Substitutions in a minibinder against a bacterial DUF4911 protein

The target was a bacterial DUF4911 domain-containing protein. Its site consisted mainly of two helices and an adjoining loop, where aromatic and aliphatic side chains lay among several glutamates and an arginine.

Target sequence: MIHSPPSTSGNHLECLTRKVFRVDRRDIAYFRFTLESYAGMAMVTTLDPGPALVAVLIAPGCEDTVLEVVEALRQEEGLAIDAEKEIHNINKLL

Starting binder, 63 residues: QPKLSIKEYVRALRRAYRRLVRAYRAGRYSSKEEAVEDFGRRVRRKGIEVSEEALRSVVRDLR

All structures and changes in binding were computed, and none was measured. Each mutant was compared with the parent, meaning the best design up to that point. Residues belong to the binder unless attributed to the target.

1. For Ala54Gly, predicted binding improved. In helix 3, alanine had rested against target Phe33, Glu36 and Ser37, whereas glycine formed a backbone-to-backbone hydrogen bond with target Glu36. Removing the methyl group probably let the main chains approach more closely. Lys7 also gained a salt bridge to target Glu76, and this mutant became the parent.

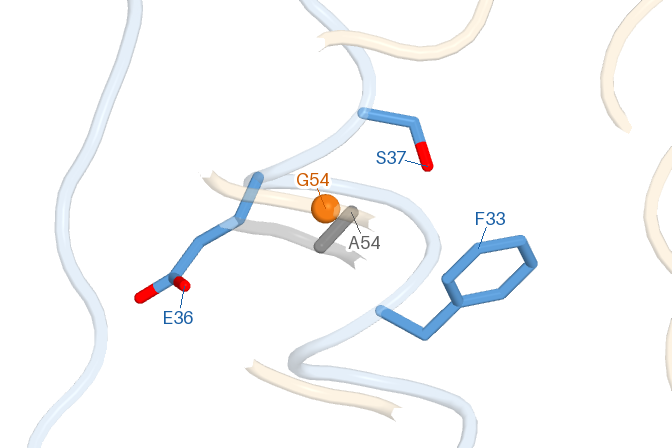
Ala54Gly beside target Phe33, Glu36 and Ser37, with the old side chain gray, the new residue orange and the target blue. Only one of the repeated predictions is pictured each time, with dashes for its possible hydrogen bonds; the discussion ignores those that don't recur across predictions.

2. Two substitutions were made, Tyr9Phe and Asp61Met, and the predicted outcome was a decline. Position 9 kept target Tyr38 but lost target Ser37. Methionine lay against target Ala29, Tyr30 and Phe33, giving up the aspartate's salt bridge to target Arg32. Either lost polar group could have mattered.

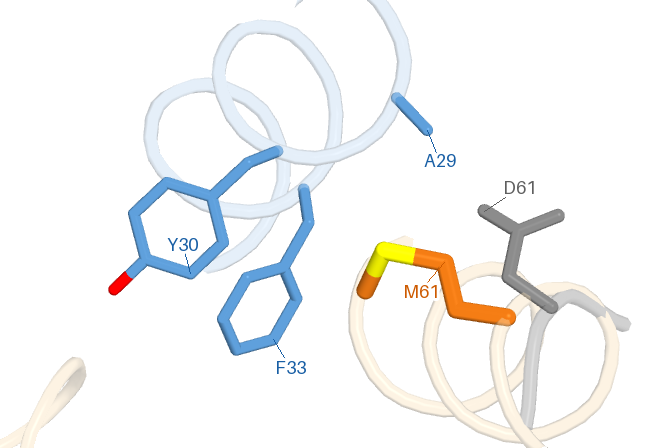
Asp61Met with target Ala29, Tyr30 and Phe33, the old binder laid onto the new pose.

3. Glu53Lys with Arg60Ala made the binder far less sticky in the model. Glu53 had grazed target Glu36, Ala39 and Gly40, and Arg60 had touched target Arg32. Neither replacement held a lasting contact, and Ser51 lost several of its own. Removing the like-charge pairing of arginines evidently did not compensate.

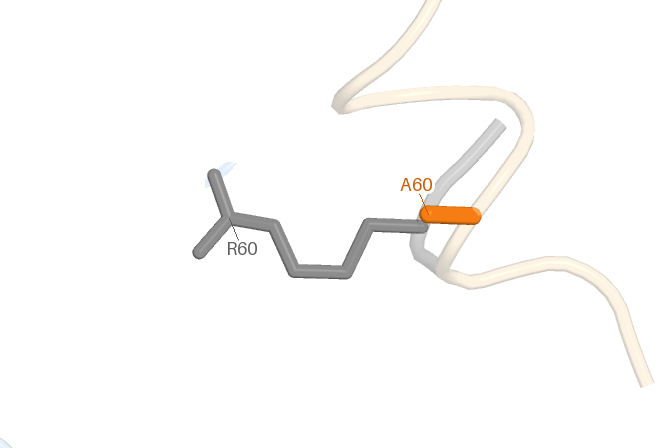
Arg60Ala, the old binder laid onto the new pose, with no target residue near enough to draw.

4. With Tyr9Ile and Asp61Glu, predicted binding worsened greatly. The original residues had touched target Ser37 and Tyr38 and bridged to target Arg32, respectively. The mutant could not be placed reliably, so its contacts offered no explanation.

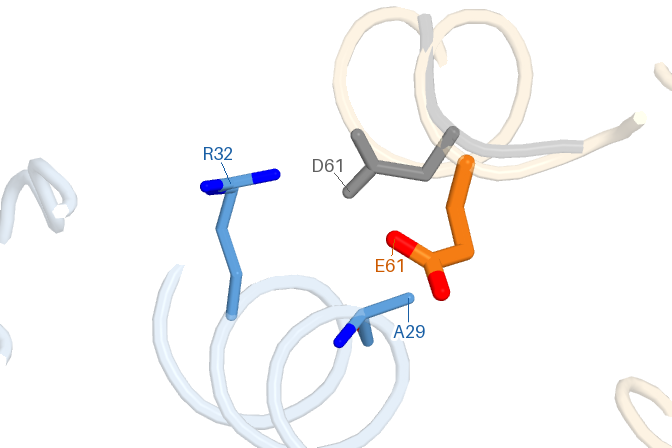
Asp61Glu with target Ala29 and Arg32, the mutant laid onto the parent's pose.

5. The binder received Glu53Gln and Val58Leu, and the computed result was an improvement. Gln53 settled against target Glu36 and hydrogen-bonded to the backbone of target Ala42, plausibly helped by exchanging a negative charge for a hydrogen-bond donor. Leucine kept valine's contact with target Phe33. Their contributions were not separated, and both were carried forward.

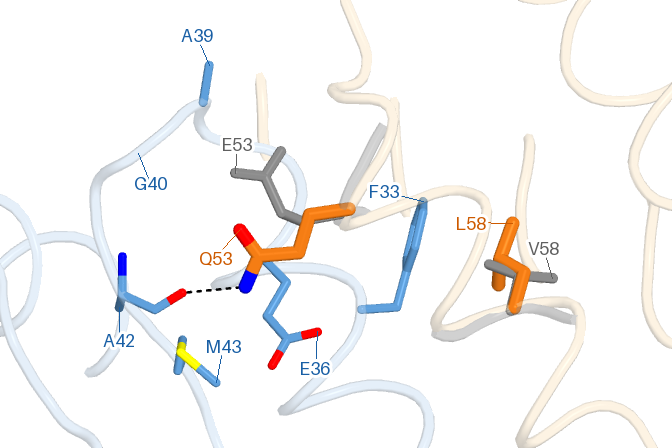
Glu53Gln and Val58Leu with target Phe33, Glu36, Ala39, Gly40, Ala42 and Met43.

6. Val59Leu left the modelled binder about as sticky as before. Neither side chain engaged the target consistently, which probably explains the tolerance at this helix 3 position. The parent was retained.

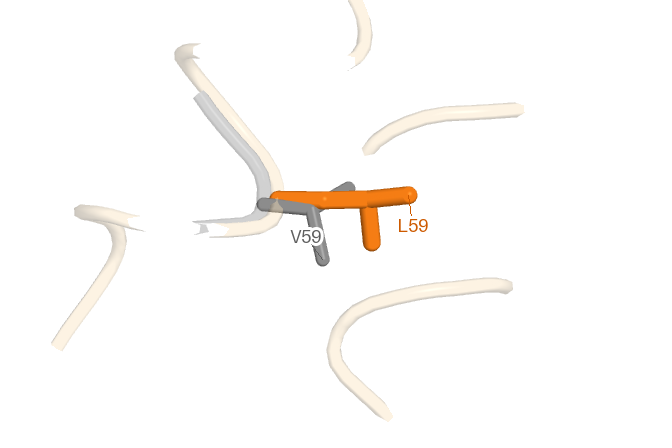
Val59Leu, with no target residue near enough to draw.

7. For Tyr17Trp with Leu58Trp, predicted binding fell sharply. Both tryptophans still touched target Phe33, and Trp17 added target Ala29, but Tyr9 and Val50 lost target Ser37 and Lys7 lost its salt bridge. Two bulky rings around one target phenylalanine may have displaced the surrounding interface.

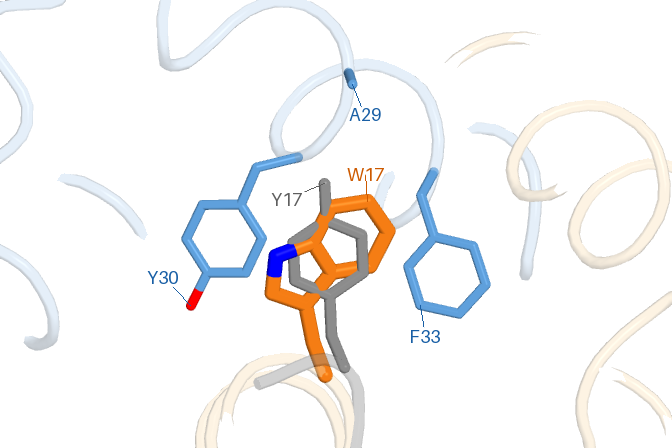
Tyr17Trp with target Ala29, Tyr30 and Phe33.

8. A single substitution, Ser57Asp, brought a large predicted decline. Serine had lain against target Arg32, whereas aspartate put a negative charge near target Glu36. Repulsion was the likely cause, consistent with Ser51 losing its hydrogen bond to that glutamate's backbone.

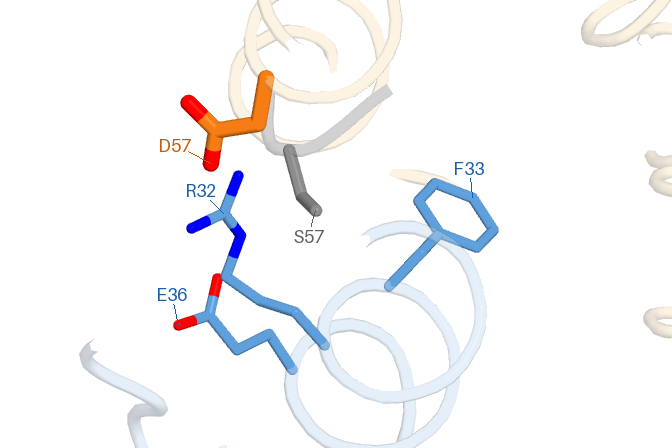
Ser57Asp with target Arg32, Phe33 and Glu36.

9. Leu13Glu with Tyr17Leu rendered the binder far less sticky by prediction, and no dependable pose emerged. In the parent, these helix 1 residues had together covered target Tyr30, Phe33 and Thr34. Burying a carboxylate there would probably be costly, though losing the aromatic ring may also have contributed.

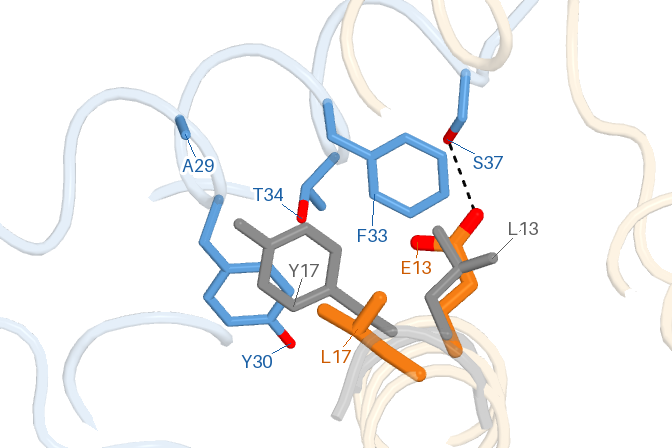
Leu13Glu and Tyr17Leu with target Ala29, Tyr30, Phe33, Thr34 and Ser37.

10. With Tyr9Ile alone, computed binding worsened. Tyrosine had rested on target Ser37 and Tyr38, while isoleucine only brushed the latter. Leu13 also lost target Thr34, and Tyr17 lost target Phe33. The shorter, branched side chain seemed less able to reach the target loop.

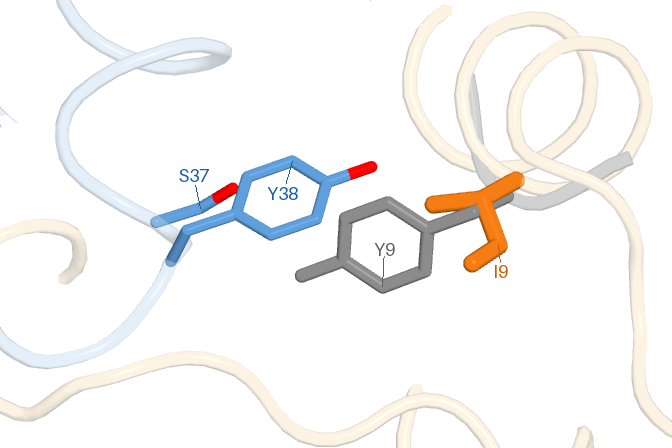
Tyr9Ile with target Ser37 and Tyr38.

11. Ile6Met and Val50Thr were introduced together, and the predicted outcome was a steep decline. Ile6 had contacted target Glu68 and Val69, and the loop residue Val50 had met target Phe33 and Ser37. A hydroxyl might be unwelcome beside that ring, but the pose was too uncertain to implicate either substitution.

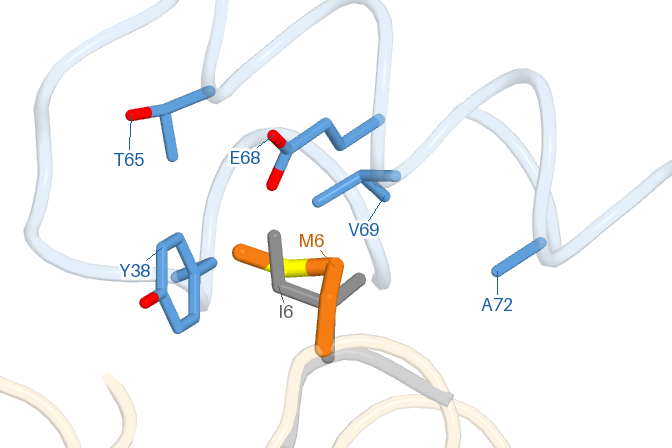
Ile6Met with target Tyr38, Thr65, Glu68, Val69 and Ala72.

12. Arg14Gly with Gly47Asn made the binder much stickier in the model. Arg14 had lain against target Tyr30 and formed a salt bridge and hydrogen bond with target Glu77; glycine scarcely reached either. Arg18 took over the bridge and Arg11 settled against target Glu76, although Lys7 lost its own bridge. Position 47 made no lasting target contact before or after. Removing the long arginine may have relieved crowding, but the contacts did not fully explain so large a gain. Both substitutions passed into the parent.

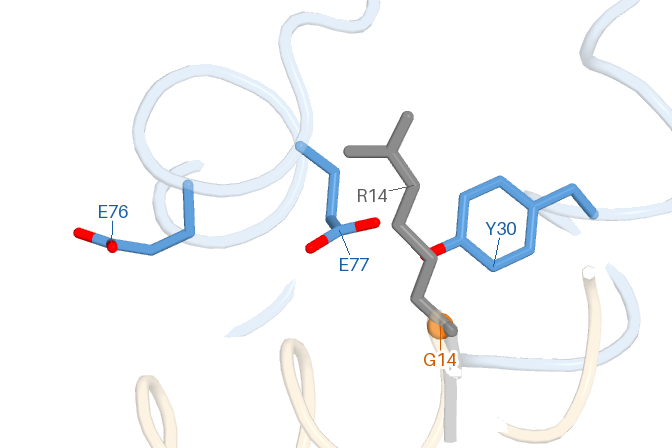
Arg14Gly with target Tyr30, Glu76 and Glu77.

13. For Val10Met with Leu13His, predicted binding worsened greatly. Methionine kept target Ala72 and Leu73 and added target Thr34 and Glu77. Histidine kept leucine's partners and hydrogen-bonded to target Ser37. The added contacts may have reflected crowding, or come at the cost of burying a polar ring.

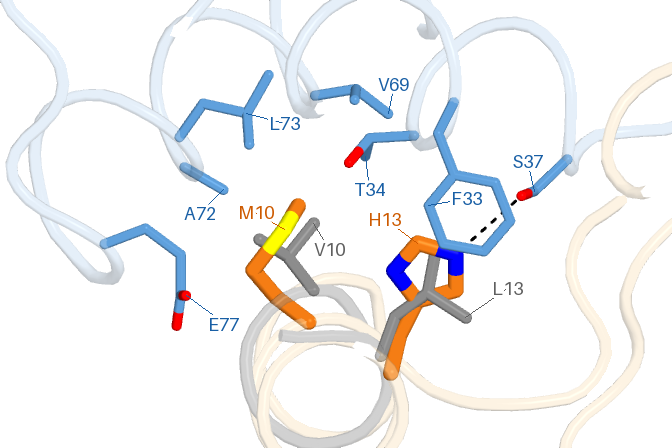
Val10Met and Leu13His with target Phe33, Thr34, Ser37, Val69, Ala72, Leu73 and Glu77.

14. Leu13Phe was made on its own, and the computed result was a large decline. The ring retained target Phe33 and Thr34 and reached target Ser37, which Val50 lost. Since phenylalanine is also nonpolar, leucine's size and shape appeared to matter beyond its hydrophobicity.

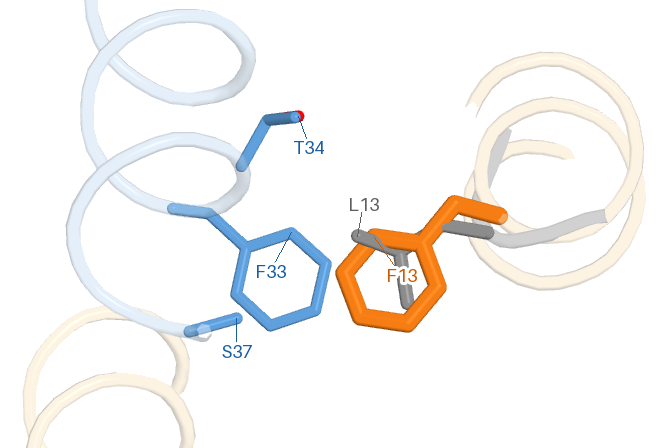
Leu13Phe with target Phe33, Thr34 and Ser37.

15. Ile6Leu with Gln53Val left the modelled binder far less sticky. Leu6 added target Tyr38 to isoleucine's contacts. Val53 still touched target Glu36 but could not replace the hydrogen bond to target Ala42, and Gly54 lost its backbone bond too. Those losses were a plausible cause, though neither substitution was isolated.

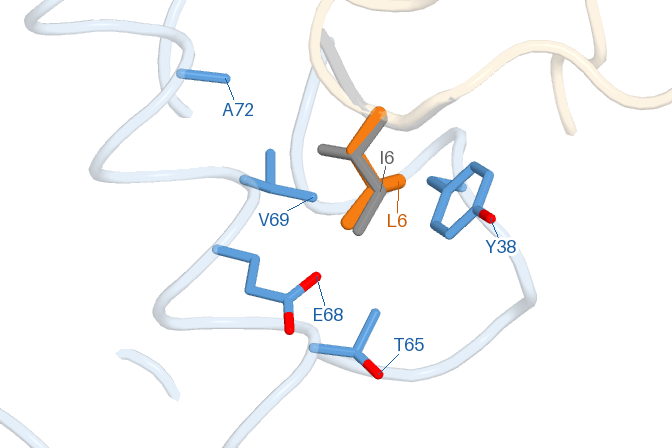
Ile6Leu with target Tyr38, Thr65, Glu68, Val69 and Ala72.

16. With Ser51Ala, predicted binding held about level. This loop residue lost its hydrogen bond to the backbone of target Glu36 but kept the main-chain bond to target Ser37, which needs no hydroxyl. Gln53 lost its bond to target Ala42, while Tyr9 gained one to target Ser37, perhaps in compensation. The parent kept serine.

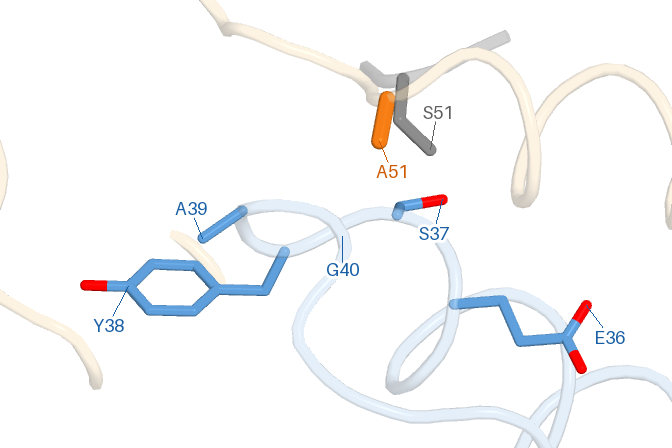
Ser51Ala with target Glu36, Ser37, Tyr38, Ala39 and Gly40.

17. The binder received Val10Pro, and the predicted outcome was a severe decline. Proline kept target Ala72 but lost target Leu73, while Lys7 and Arg11 no longer rested against target Glu76. Lacking a backbone amide hydrogen, proline may have distorted helix 1 as well as fitting less well than valine.

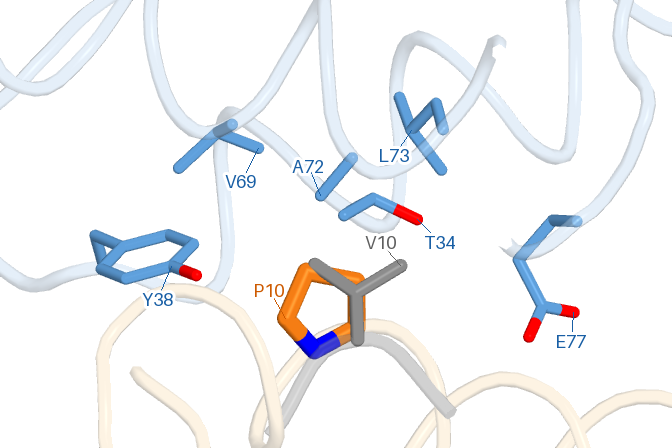
Val10Pro with target Thr34, Tyr38, Val69, Ala72, Leu73 and Glu77.

18. Ile6Met with Lys7Tyr made the binder much less sticky by prediction. Met6 kept isoleucine's partners, and Tyr7 added target Ala72 while still touching target Glu76. Removing a positive charge beside that glutamate may have hurt, as may methionine's flexibility, but the contacts did not settle the cause.

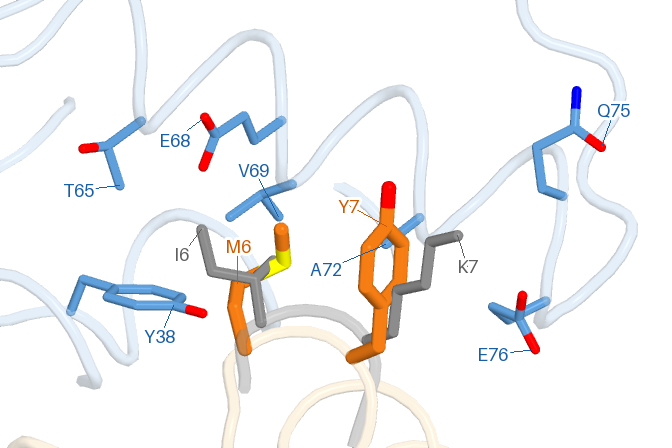
Ile6Met and Lys7Tyr with target Tyr38, Thr65, Glu68, Val69, Ala72, Gln75 and Glu76.

19. For Ile6Leu with Leu13Phe, computed binding dropped steeply. The new side chains added target Tyr38 and Ser37, respectively, while Ser51 lost target Ala39 and Asp61 lost target Ala29. Leu13Phe alone had already caused a large predicted decline, and Ile6Leu did not rescue it.

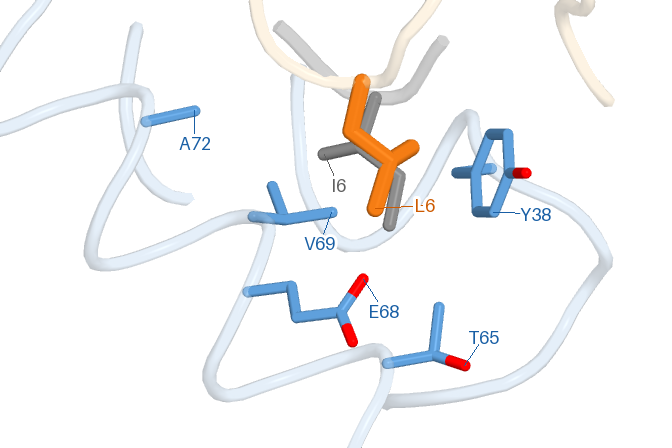
Ile6Leu beside target Tyr38, Thr65, Glu68, Val69 and Ala72.

The best design was mutant 12, carrying Arg14Gly, Gly47Asn, Glu53Gln, Ala54Gly and Val58Leu. It was predicted to bind far better than the starting binder, and its interface was modelled with confidence.

Final sequence: QPKLSIKEYVRALGRAYRRLVRAYRAGRYSSKEEAVEDFGRRVRRKNIEVSEQGLRSLVRDLR

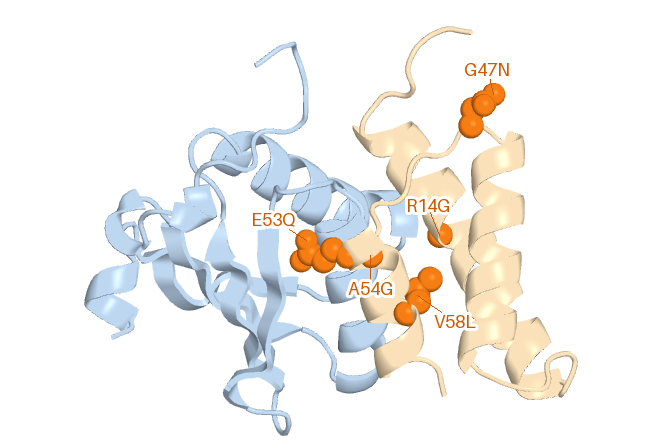
The final complex, with the target pale blue, the binder pale orange and side chains that differ from the start as orange spheres.

Overall, the predictions favored closely fitted hydrophobic cover for target Phe33, supplied by Leu13, Tyr17, Phe39, Val50 and Leu58, with the clearest evidence for leucine at 13. They also favored tyrosine at 9 against target Tyr38 and a compact valine at 10 against target Ala72 and Leu73. Ile6 covered target Glu68 and Val69, but was never varied alone.

Near target Glu36, the favored arrangement was glycine at 54 for a close backbone approach, neutral glutamine at 53 and uncharged serine at 57, while the hydroxyl at 51 appeared dispensable. Arg11, Arg18 and Asp61 supplied opposite charges for target Glu76, Glu77 and Arg32, respectively. Glycine at 14 and asparagine at 47 were favored as a pair. The predictions argued against rings at 13, paired tryptophans at 17 and 58, proline at 10 and a negative charge at 57, and they gave no reason to enlarge a side chain merely to touch more of the target.